# Fitting a nanobody to an acidic surface on a CBM-cenC domain

A surface rich in carboxylates is a demanding place to bind. Aspartate and glutamate are well hydrated, and a partner that covers them must make up for the water it displaces while also fitting the nonpolar groups nearby. The site on this target, a CBM-cenC domain-containing protein from Eubacteriales, posed that problem across strands and loops where acids lay among aliphatic side chains and prolines.

Target sequence: MPQLLVNPGFETGLLAPWTSTGIVNVLTAPPDAAHTGTKSVELDSDTTGASISQIVFFPILPGSSLRLSFFLRRDAGFSTDITATVTNFGIPVLTISIPAASNPEEEENEWAYYEGYSSPLPFGAPFGVTVTVSIAGVPKGDAQVVFDDIFLFPFF

Starting nanobody sequence: EVQLQASGGGLVQPGGSLRLSCAASGIIDGINYMSWYRQAPGKQREVVATITSQGHTKYQDSVEGRFTISRDMAKNTVYLQMNSLKPEDTAVYFCNAKYSELSKVEYWGQGTQVTVSS

Predicted structure:
């Protein structure tokens, strides 16, 4: 069981244990609700942005690293930045930045895979990390993105 | 399949009020966005107000402060309270339901006429 996040595919139909800011919906109905299974999460950024976060506790082994991955779906007109971070005691150890300008037309409303890696973790503290996925606010209109299968893997 | 029944339109004088209702039935699980649209003669249909399954609301600038969208979860009904009505609010009003803003699947109710005239 290498995957660390709880409810990573939203298959419970609830957001918990993820917490959120802004407009966030667990999508529970077909036909286009999910990458795998039947459910996913939509972040909807009006003027203030939106995010989901989860704190994960696990033993940190010296020299281990983290891989964060997810699938997302958005329209080609999606106009705001997507950021995913992993922090340890407020210190960023992994950041995935997907600028609005990098939204290719071939990903128009199709699931796309993203991943990022941390450097080896600085210390084997017993605490853990906070994973946050967010989109920035959009002054003139709505920006929506759907995420599914948000996985955090330790590796050595 | 979702069915939407809009009602509550009518004739009202400027400055008056109306309350529109949109009752949803059928397979409504997973509907996250319900909206009111309106269409005046010779114009394109436009969104007026939206409410999400979490209770967040969004309004067209021209109606903000005058219109209030709300929902009754027990009745699966969305309301549009329209206060301080103006002649330019005259239109056919439609309710709409979606699972997601990115979904190609959406449902429309029959229109209800709102007429504001002196």
């Amino acid at each position: 069981m290498p995957q660390l996040l709880v409810n990573p595919g939203f298959e419970t139909g609830l957001l918990a244990p993820w917490t959120s800011t802004g407009i966030v919906n667990v999508l529970t109905a077909p036909p286009d609700a999910a990458h795998t299974g039947t459910k996913s999460v939509e972040l909807d950024s009006d003027t203030t942005g939106a995010s989901i976060s989860q704190i994960v506790f696990f033993p940190i082994l010296p020299g281990s690293s983290l891989r964060l991955s997810f699938f997302l779906r958005r329209d080609a007109g999606f106009s705001t930045d997507i950021t995913a971070t992993v922090t340890n005691f407020g210190i960023p150890v992994l950041t995935i930045s997907i600028p609005a300008a990098s939204n290719p037309e071939e990903e128009e409303n199709e699931w796309a895979y993203y991943e990022g890696y941390s450097s080896p973790l600085p210390f084997g503290a017993p605490f853990g990390v906070t994973v946050t996925v967010s989109i920035a606010g959009v002054p003139k209109g709505d920006a929506q993105v759907v995420f599914d299968d948000i996985f955090l893997f330790p590796f050595f | 399949e979702v069915q939407l029944q809009a009602s509550g339109g009518g004739l009202v004088q400027p400055g008056g009020s109306l309350r529109l209702s949109c009752a949803a039935s059928g397979i409504i699980d997973g509907i996250n966005y319900m909206s009111w649209y309106r269409q005046a003669p010779g114009k394109q249909r436009e969104v007026v107000a939206t409410i999400t399954s979490q209770g967040h609301t969004k309004y067209q600038d021209s109606v903000e402060g005058r219109f209030t969208i709300s929902r009754d979860m027990a009745k699966n009904t969305v309301y549009l309270q329209m206060n301080s009505l103006k002649p330019e609010d005259t239109a056919v009003y439609f309710c709409n339901a979606k699972y997601s803003e990115l979904s190609k699947v959406e449902y429309w109710g029959q229109g209800t006429q709102v007429t504001v005239s002196s």

All structures and effects on binding described here were computed predictions, not measurements. Residues are numbered sequentially along each chain, without an antibody numbering scheme. At each step, a script made a change to the reference, meaning the best design so far, and the variant was compared with it.

## Step 1. Y33D

The change Y33D, in the binder's CDR1, was computed to be unfavorable. Tyr33 had hydrogen-bonded to the target's Asn25, Glu42 and Asp44 while resting against both acids. The variant could not be placed reliably, but a short, negative side chain would probably lose that reach and repel the carboxylates. The starting design remained the reference.

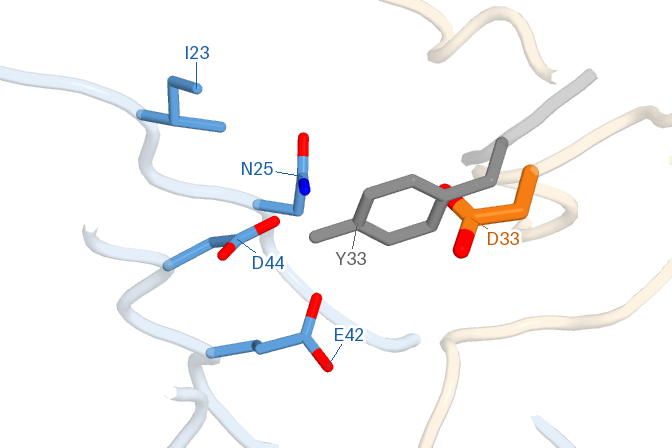
Y33D, with the old side chain in gray, the new one in orange, and target residues Ile23, Asn25, Glu42 and Asp44 in blue. The close-ups each come from a single predicted structure, whose polar contacts are dashed; only those that persist from model to model count as bonds in the text.

## Step 2. L102E

In CDR3, L102E was expected to hurt binding. Leu102 had lain against the target's Asp75 and Gln144. No dependable pose emerged with glutamate, so the explanation is an inference: a nonpolar contact gave way to a charge that would be costly to bury beside an aspartate. Leucine stayed.

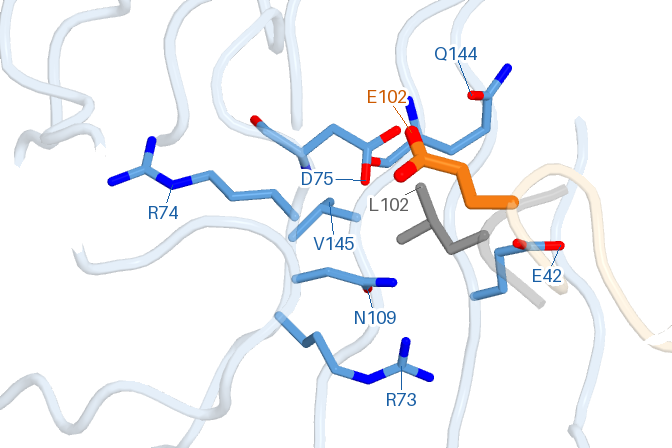
L102E, laid onto the earlier design's pose, with target residues including Arg73, Asp75 and Gln144.

## Step 3. H56K

H56K, in CDR2, was computed to be unfavorable and was set aside. His56 had leaned on the target's Ile23, and the lysine variant's binding mode was uncertain. Although a positive charge might seem to suit an acidic site, the immediate partner here was nonpolar, and a flat ring may have covered it better than a flexible chain.

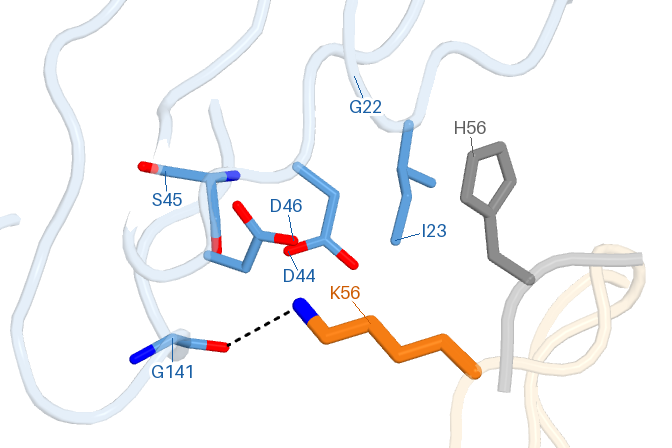
H56K, with target residues including Ile23, Asp44 and Asp46.

## Step 4. K58R

The CDR2 change K58R was computed to be strongly favorable. Lys58 had formed salt bridges with the target's Asp44 and Asp142. Arg58 preserved them and also settled against Asp142. Arginine spreads its charge over a broad, planar guanidinium group, which probably spanned neighboring carboxylates better than lysine's compact ammonium group. The K58R design became the reference.

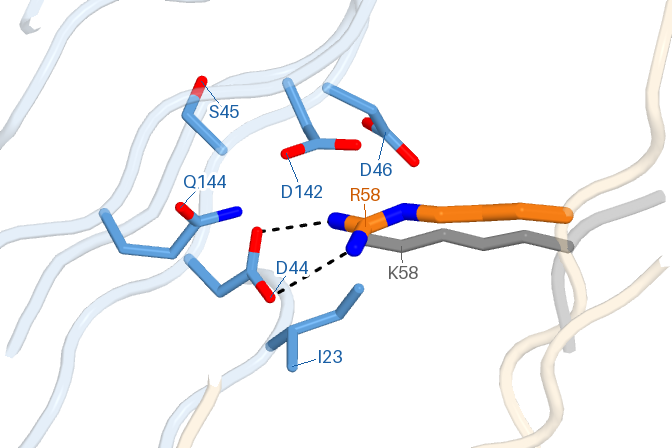
K58R, with target residues including Asp44, Asp46 and Asp142.

## Step 5. L102F

L102F was expected to hurt binding considerably and was not kept. In the reference, the binder's Leu102 touched the target's Gln144, whereas the phenylalanine variant gave no trustworthy complex. Both side chains are hydrophobic, so the difficulty was more likely the size and rigidity of the aromatic ring.

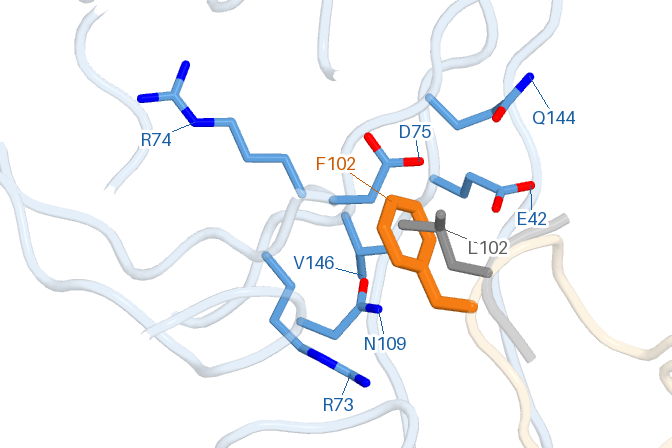
L102F, with target residues including Asp75, Gln144 and Val146.

## Step 6. V105F

Farther along CDR3, V105F was expected to help binding. Val105 had reached only the target's Pro30, while Phe105 lay along Pro30, Pro31 and Asp32. Aromatic faces pair well with proline rings, and wider coverage of this loop plausibly explained the gain.

Other contacts shifted too. The binder's Gln54 replaced its Thr52 against the target's Ile23, and its Leu102 gained contact with the target's Asp75 and Val145. The binder's Glu101 also no longer sat close to the like charge of the target's Asp44. The reference now carried K58R/V105F.

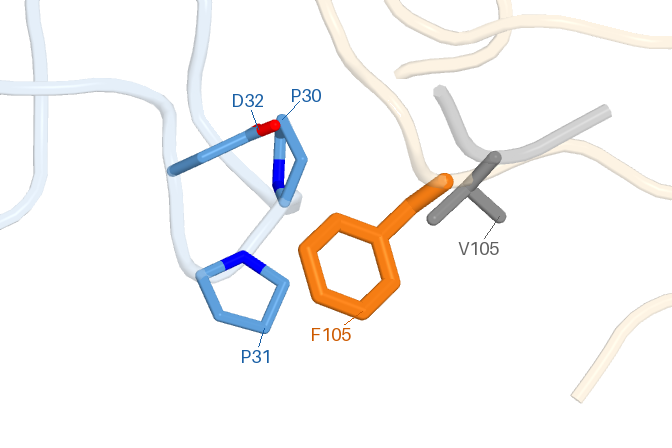
V105F, with target residues Pro30, Pro31 and Asp32.

## Step 7. S100G

Removing a CDR3 side chain with S100G was computed to be unfavorable. Ser100 had touched the target's Leu27 and hydrogen-bonded to its Glu42, but glycine only grazed them. The binder's Tyr33 also lost its hydrogen bond to Glu42 and its packing against the target's acids, and the binder's Glu101 again approached the target's Asp44.

New backbone hydrogen bonds from the binder's Leu102 to the target's Glu42 and Arg73 did not make up the difference. Serine, which may have organized the surrounding polar network, was retained.

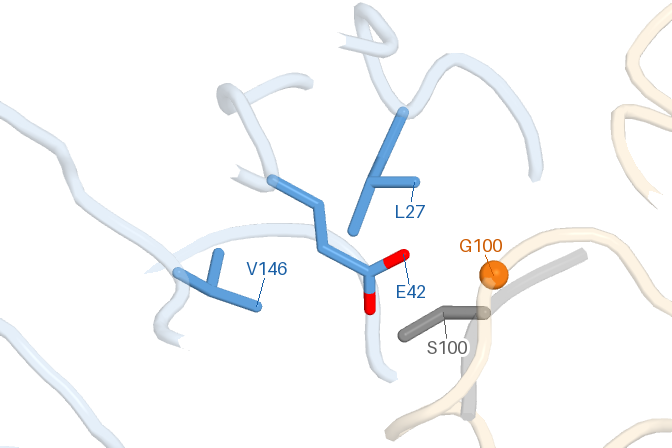
S100G, with target residues Leu27, Glu42 and Val146.

## Step 8. L102V

L102V was computed to be strongly unfavorable. The binder's Leu102 had nestled among the target's Asp75, Gln144, Val145 and Val146, with a backbone hydrogen bond to Asn109. Valine kept Gln144 and Val146 and picked up the target's Arg73, but lost the rest. Being shorter and branched nearer the backbone, it probably filled this space poorly. The reference was unchanged.

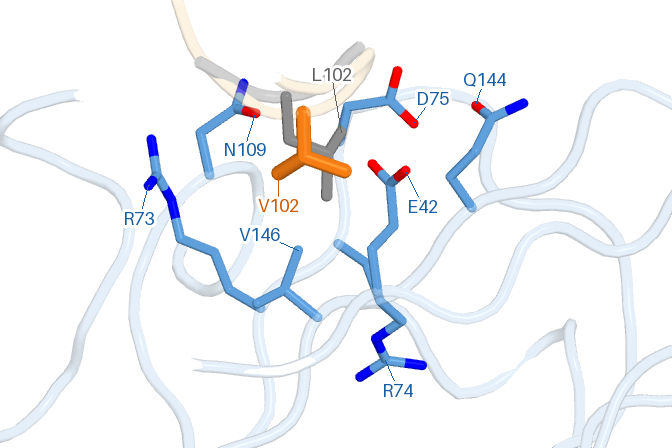
L102V, with target residues including Arg73, Asp75, Asn109, Gln144 and Val146.

## Step 9. Y33F

Y33F was expected to hurt binding greatly and was dropped. The binder's Tyr33 had both pressed against and hydrogen-bonded to the target's Glu42 and Asp44. The variant's placement was unresolved, but phenylalanine differs from tyrosine only in lacking the hydroxyl. This suggested that a ring covering these carboxylates needed to offer them a hydrogen bond in return.

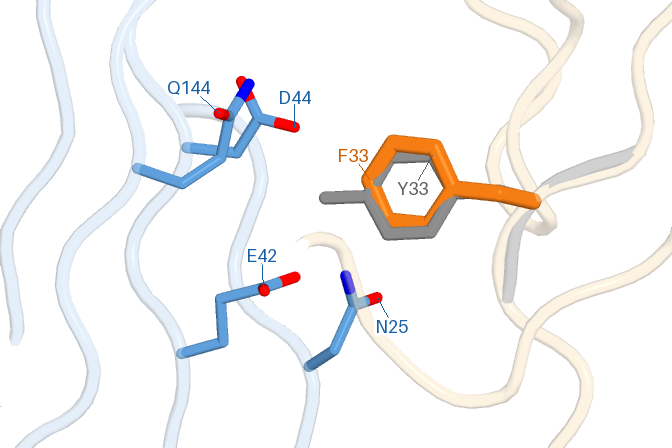
Y33F, laid onto the earlier design's pose, with target residues Asn25, Glu42, Asp44 and Gln144.

## Step 10. Y33T

At the same CDR1 position, Y33T was computed to be highly unfavorable. The prediction settled on no reliable pose. Threonine carries a hydroxyl, but probably too near the backbone to reach the target's Glu42 and Asp44 as tyrosine had. Together with the aspartate and phenylalanine results, this pointed to a need for both the ring and the donor at its tip. Tyrosine stayed.

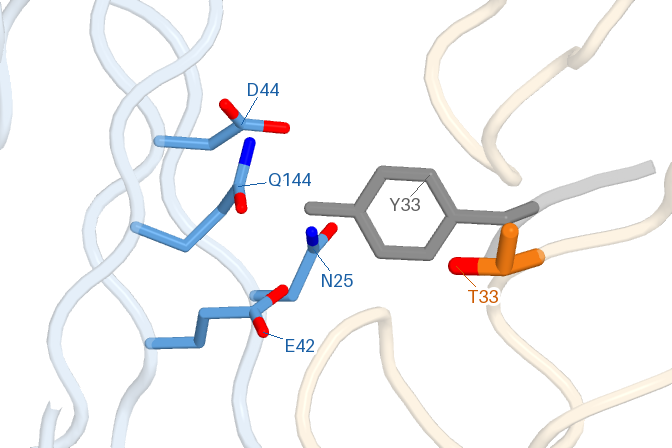
Y33T, with target residues Asn25, Glu42, Asp44 and Gln144.

## Step 11. N32D

N32D, also in CDR1, was expected to hurt binding severely and was discarded. The binder's Asn32 had rested on the target's Asn25, and the variant's contacts could not be assigned with confidence. Aspartate has nearly the shape of asparagine, so the likelier cause was the added negative charge facing an acidic surface, or the loss of the amide's donor group.

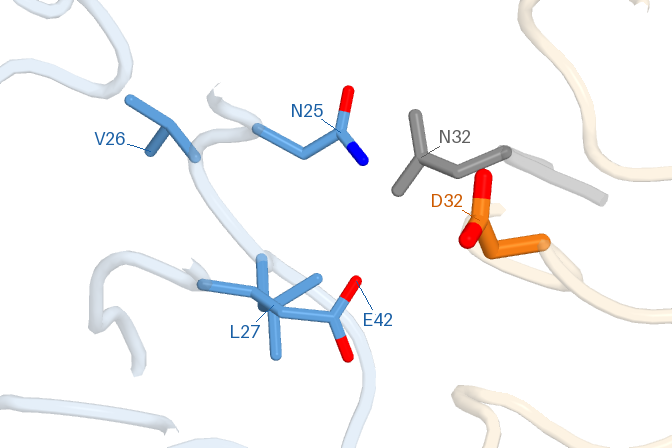
The binder change N32D, with target residues Asn25, Val26, Leu27 and Glu42.

## Step 12. H56E

In CDR2, H56E was computed to be strongly unfavorable. The change removed the ring that had covered the target's Ile23 and left no well-defined complex. Repulsion from the target's nearby Asp46 may have contributed. Since lysine had also been unfavorable, however, loss of the ring's fit was the simpler shared explanation. Histidine was retained.

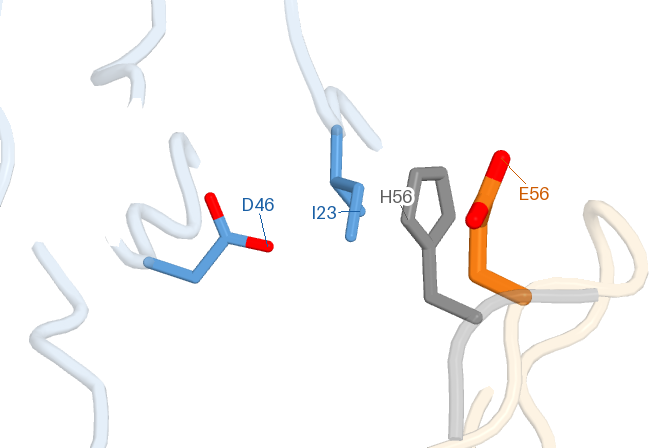
H56E, with target residues Ile23 and Asp46.

## Step 13. S103T

The CDR3 change S103T was expected to hurt binding. Ser103 had hydrogen-bonded to the target's Asp32 while touching its Pro30. Threonine preserved the hydrogen bond but lost the proline contact, perhaps because its extra methyl group altered how the loop sat. Serine remained in the reference.

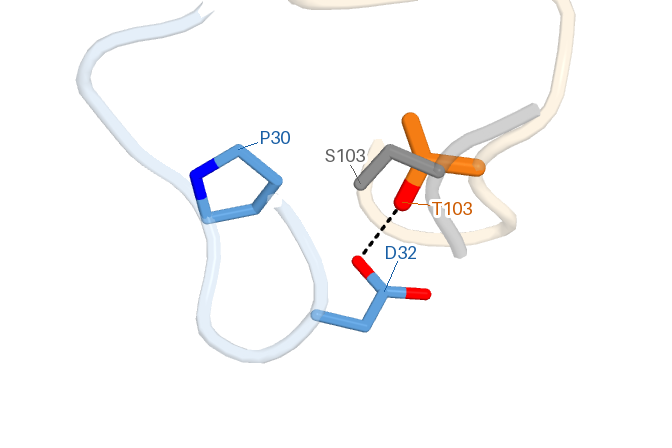
S103T, with target residues Pro30 and Asp32.

## Step 14. Q54P

Q54P, in CDR2, was computed to be highly unfavorable and was not carried forward. Gln54 had lain against the target's Ile23 and hydrogen-bonded to the backbone of its Val24. Proline merely brushed the target's Asn25.

The losses spread: the binder's Tyr33 no longer packed against the target's Asp44, and its Leu102 drew away from the target's Val145 and Val146. Proline lacks glutamine's polar reach and restricts the backbone, so it may have shifted the seating of the whole nanobody.

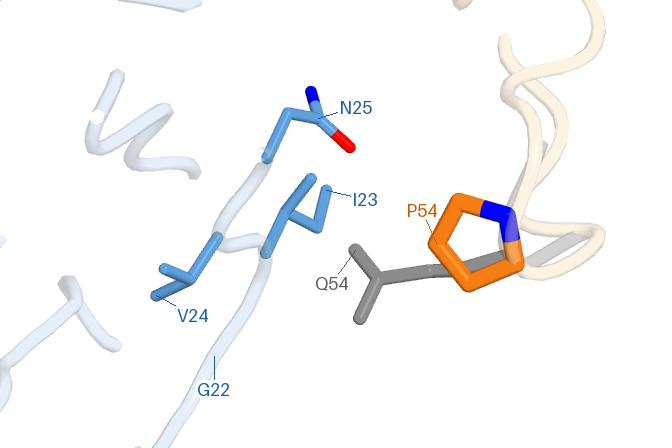
Q54P, with target residues Gly22, Ile23, Val24 and Asn25.

## Step 15. E101M

E101M, in CDR3, was computed to be favorable. Glutamate and methionine each made a backbone hydrogen bond to the target's Glu42 and lay against its Gln144, so the contacts did not explain the gain. Methionine may have relieved longer-range repulsion from the acidic site while keeping a similar length. The reference became K58R/E101M/V105F.

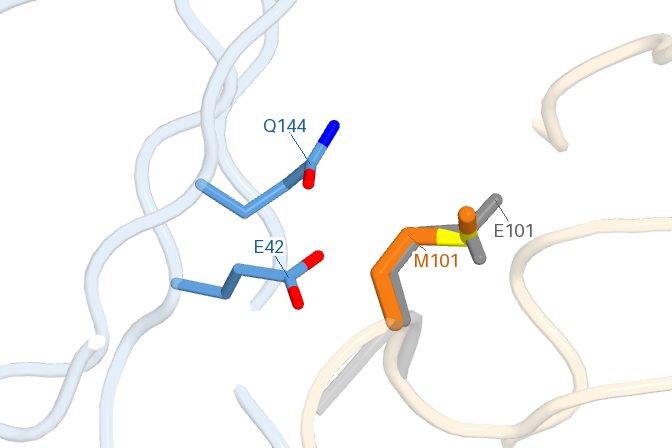
E101M, with target residues Glu42 and Gln144.

## Step 16. L102M

At the neighboring binder position, L102M was expected to hurt binding. Leu102 had contacted the target's Arg74, Asp75, Val145 and Val146. Methionine exchanged Asp75 for the target's Arg73 and Gln144, and kept the backbone hydrogen bond to its Asn109. Elsewhere, a salt bridge between the binder's framework Asp61 and the target's Lys140 disappeared.

Considered alongside glutamate, phenylalanine and valine, the result suggested a preference for leucine's particular nonpolar shape. Leucine was kept.

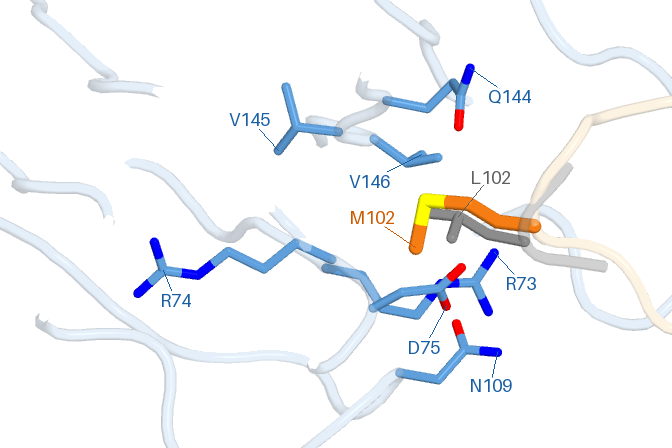
L102M, with target residues including Arg73, Arg74, Asp75, Gln144 and Val146.

## Step 17. R58Y

R58Y was computed to be strongly unfavorable, and the reference stood. The binder's Arg58 had by then formed salt bridges with the target's Asp44, Asp46 and Asp142. Tyrosine instead hydrogen-bonded to Asp44 and the backbone of the target's Gly141, while the binder's Gln54 gained a hydrogen bond to the target's Asn25. These neutral interactions apparently could not replace a positive charge among clustered acids.

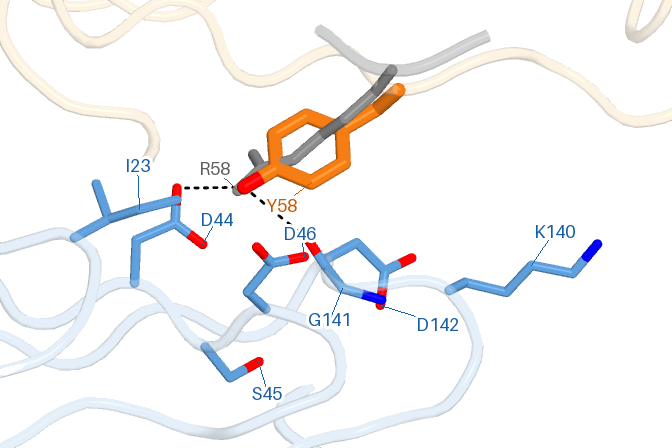
R58Y, with target residues including Asp44, Asp46, Gly141 and Asp142.

## The resulting design

The best design overall carried K58R/E101M/V105F. Its interface was predicted with confidence and was computed to be far more favorable than that of the starting nanobody.

Final nanobody sequence: EVQLQASGGGLVQPGGSLRLSCAASGIIDGINYMSWYRQAPGKQREVVATITSQGHTRYQDSVEGRFTISRDMAKNTVYLQMNSLKPEDTAVYFCNAKYSMLSKFEYWGQGTQVTVSS

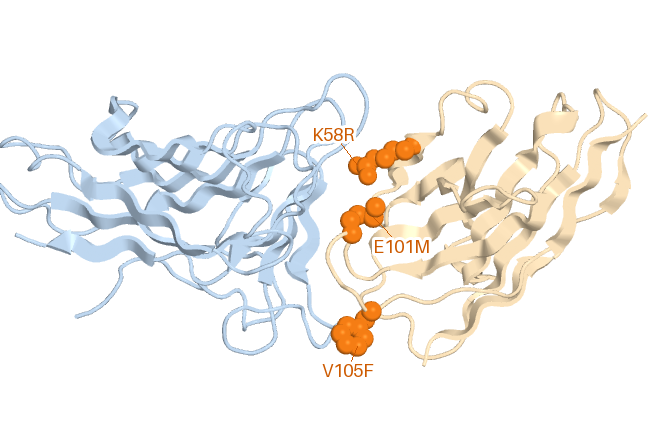
The whole final complex, with the target in pale blue, the binder in pale orange, and the side chains changed by K58R/E101M/V105F as orange spheres.

## What this target wants from a binder

The predictions favored specific partners for the target's acids. At binder position 58 they preferred arginine, facing the target's Asp44, Asp46 and Asp142. At position 33 they preferred tyrosine, with a hydroxyl able to reach the target's Glu42 and Asp44. Serines at positions 100 and 103 supplied compact donors for the target's Glu42 and Asp32, respectively.

Around this polar core, the predictions favored a close fit. An aromatic ring at binder position 105 suited the target's Pro30 and Pro31, and leucine at 102 suited the space near its Asp75, Val145 and Val146. Along the target's strand from Ile23 to Asn25, the binder's His56, Gln54 and Asn32 outperformed the replacements tried. At position 101, neutral methionine was preferred to glutamate.

The predictions argued against new acids at binder positions 32, 33, 56 and 102, and against lysine at 56, tyrosine at 58, proline at 54 and glycine at 100. Even the conservative changes Y33F, L102V, L102M and S103T were expected to hurt, which suggested that a side chain's length, branching and donor placement mattered here as well as its chemical class.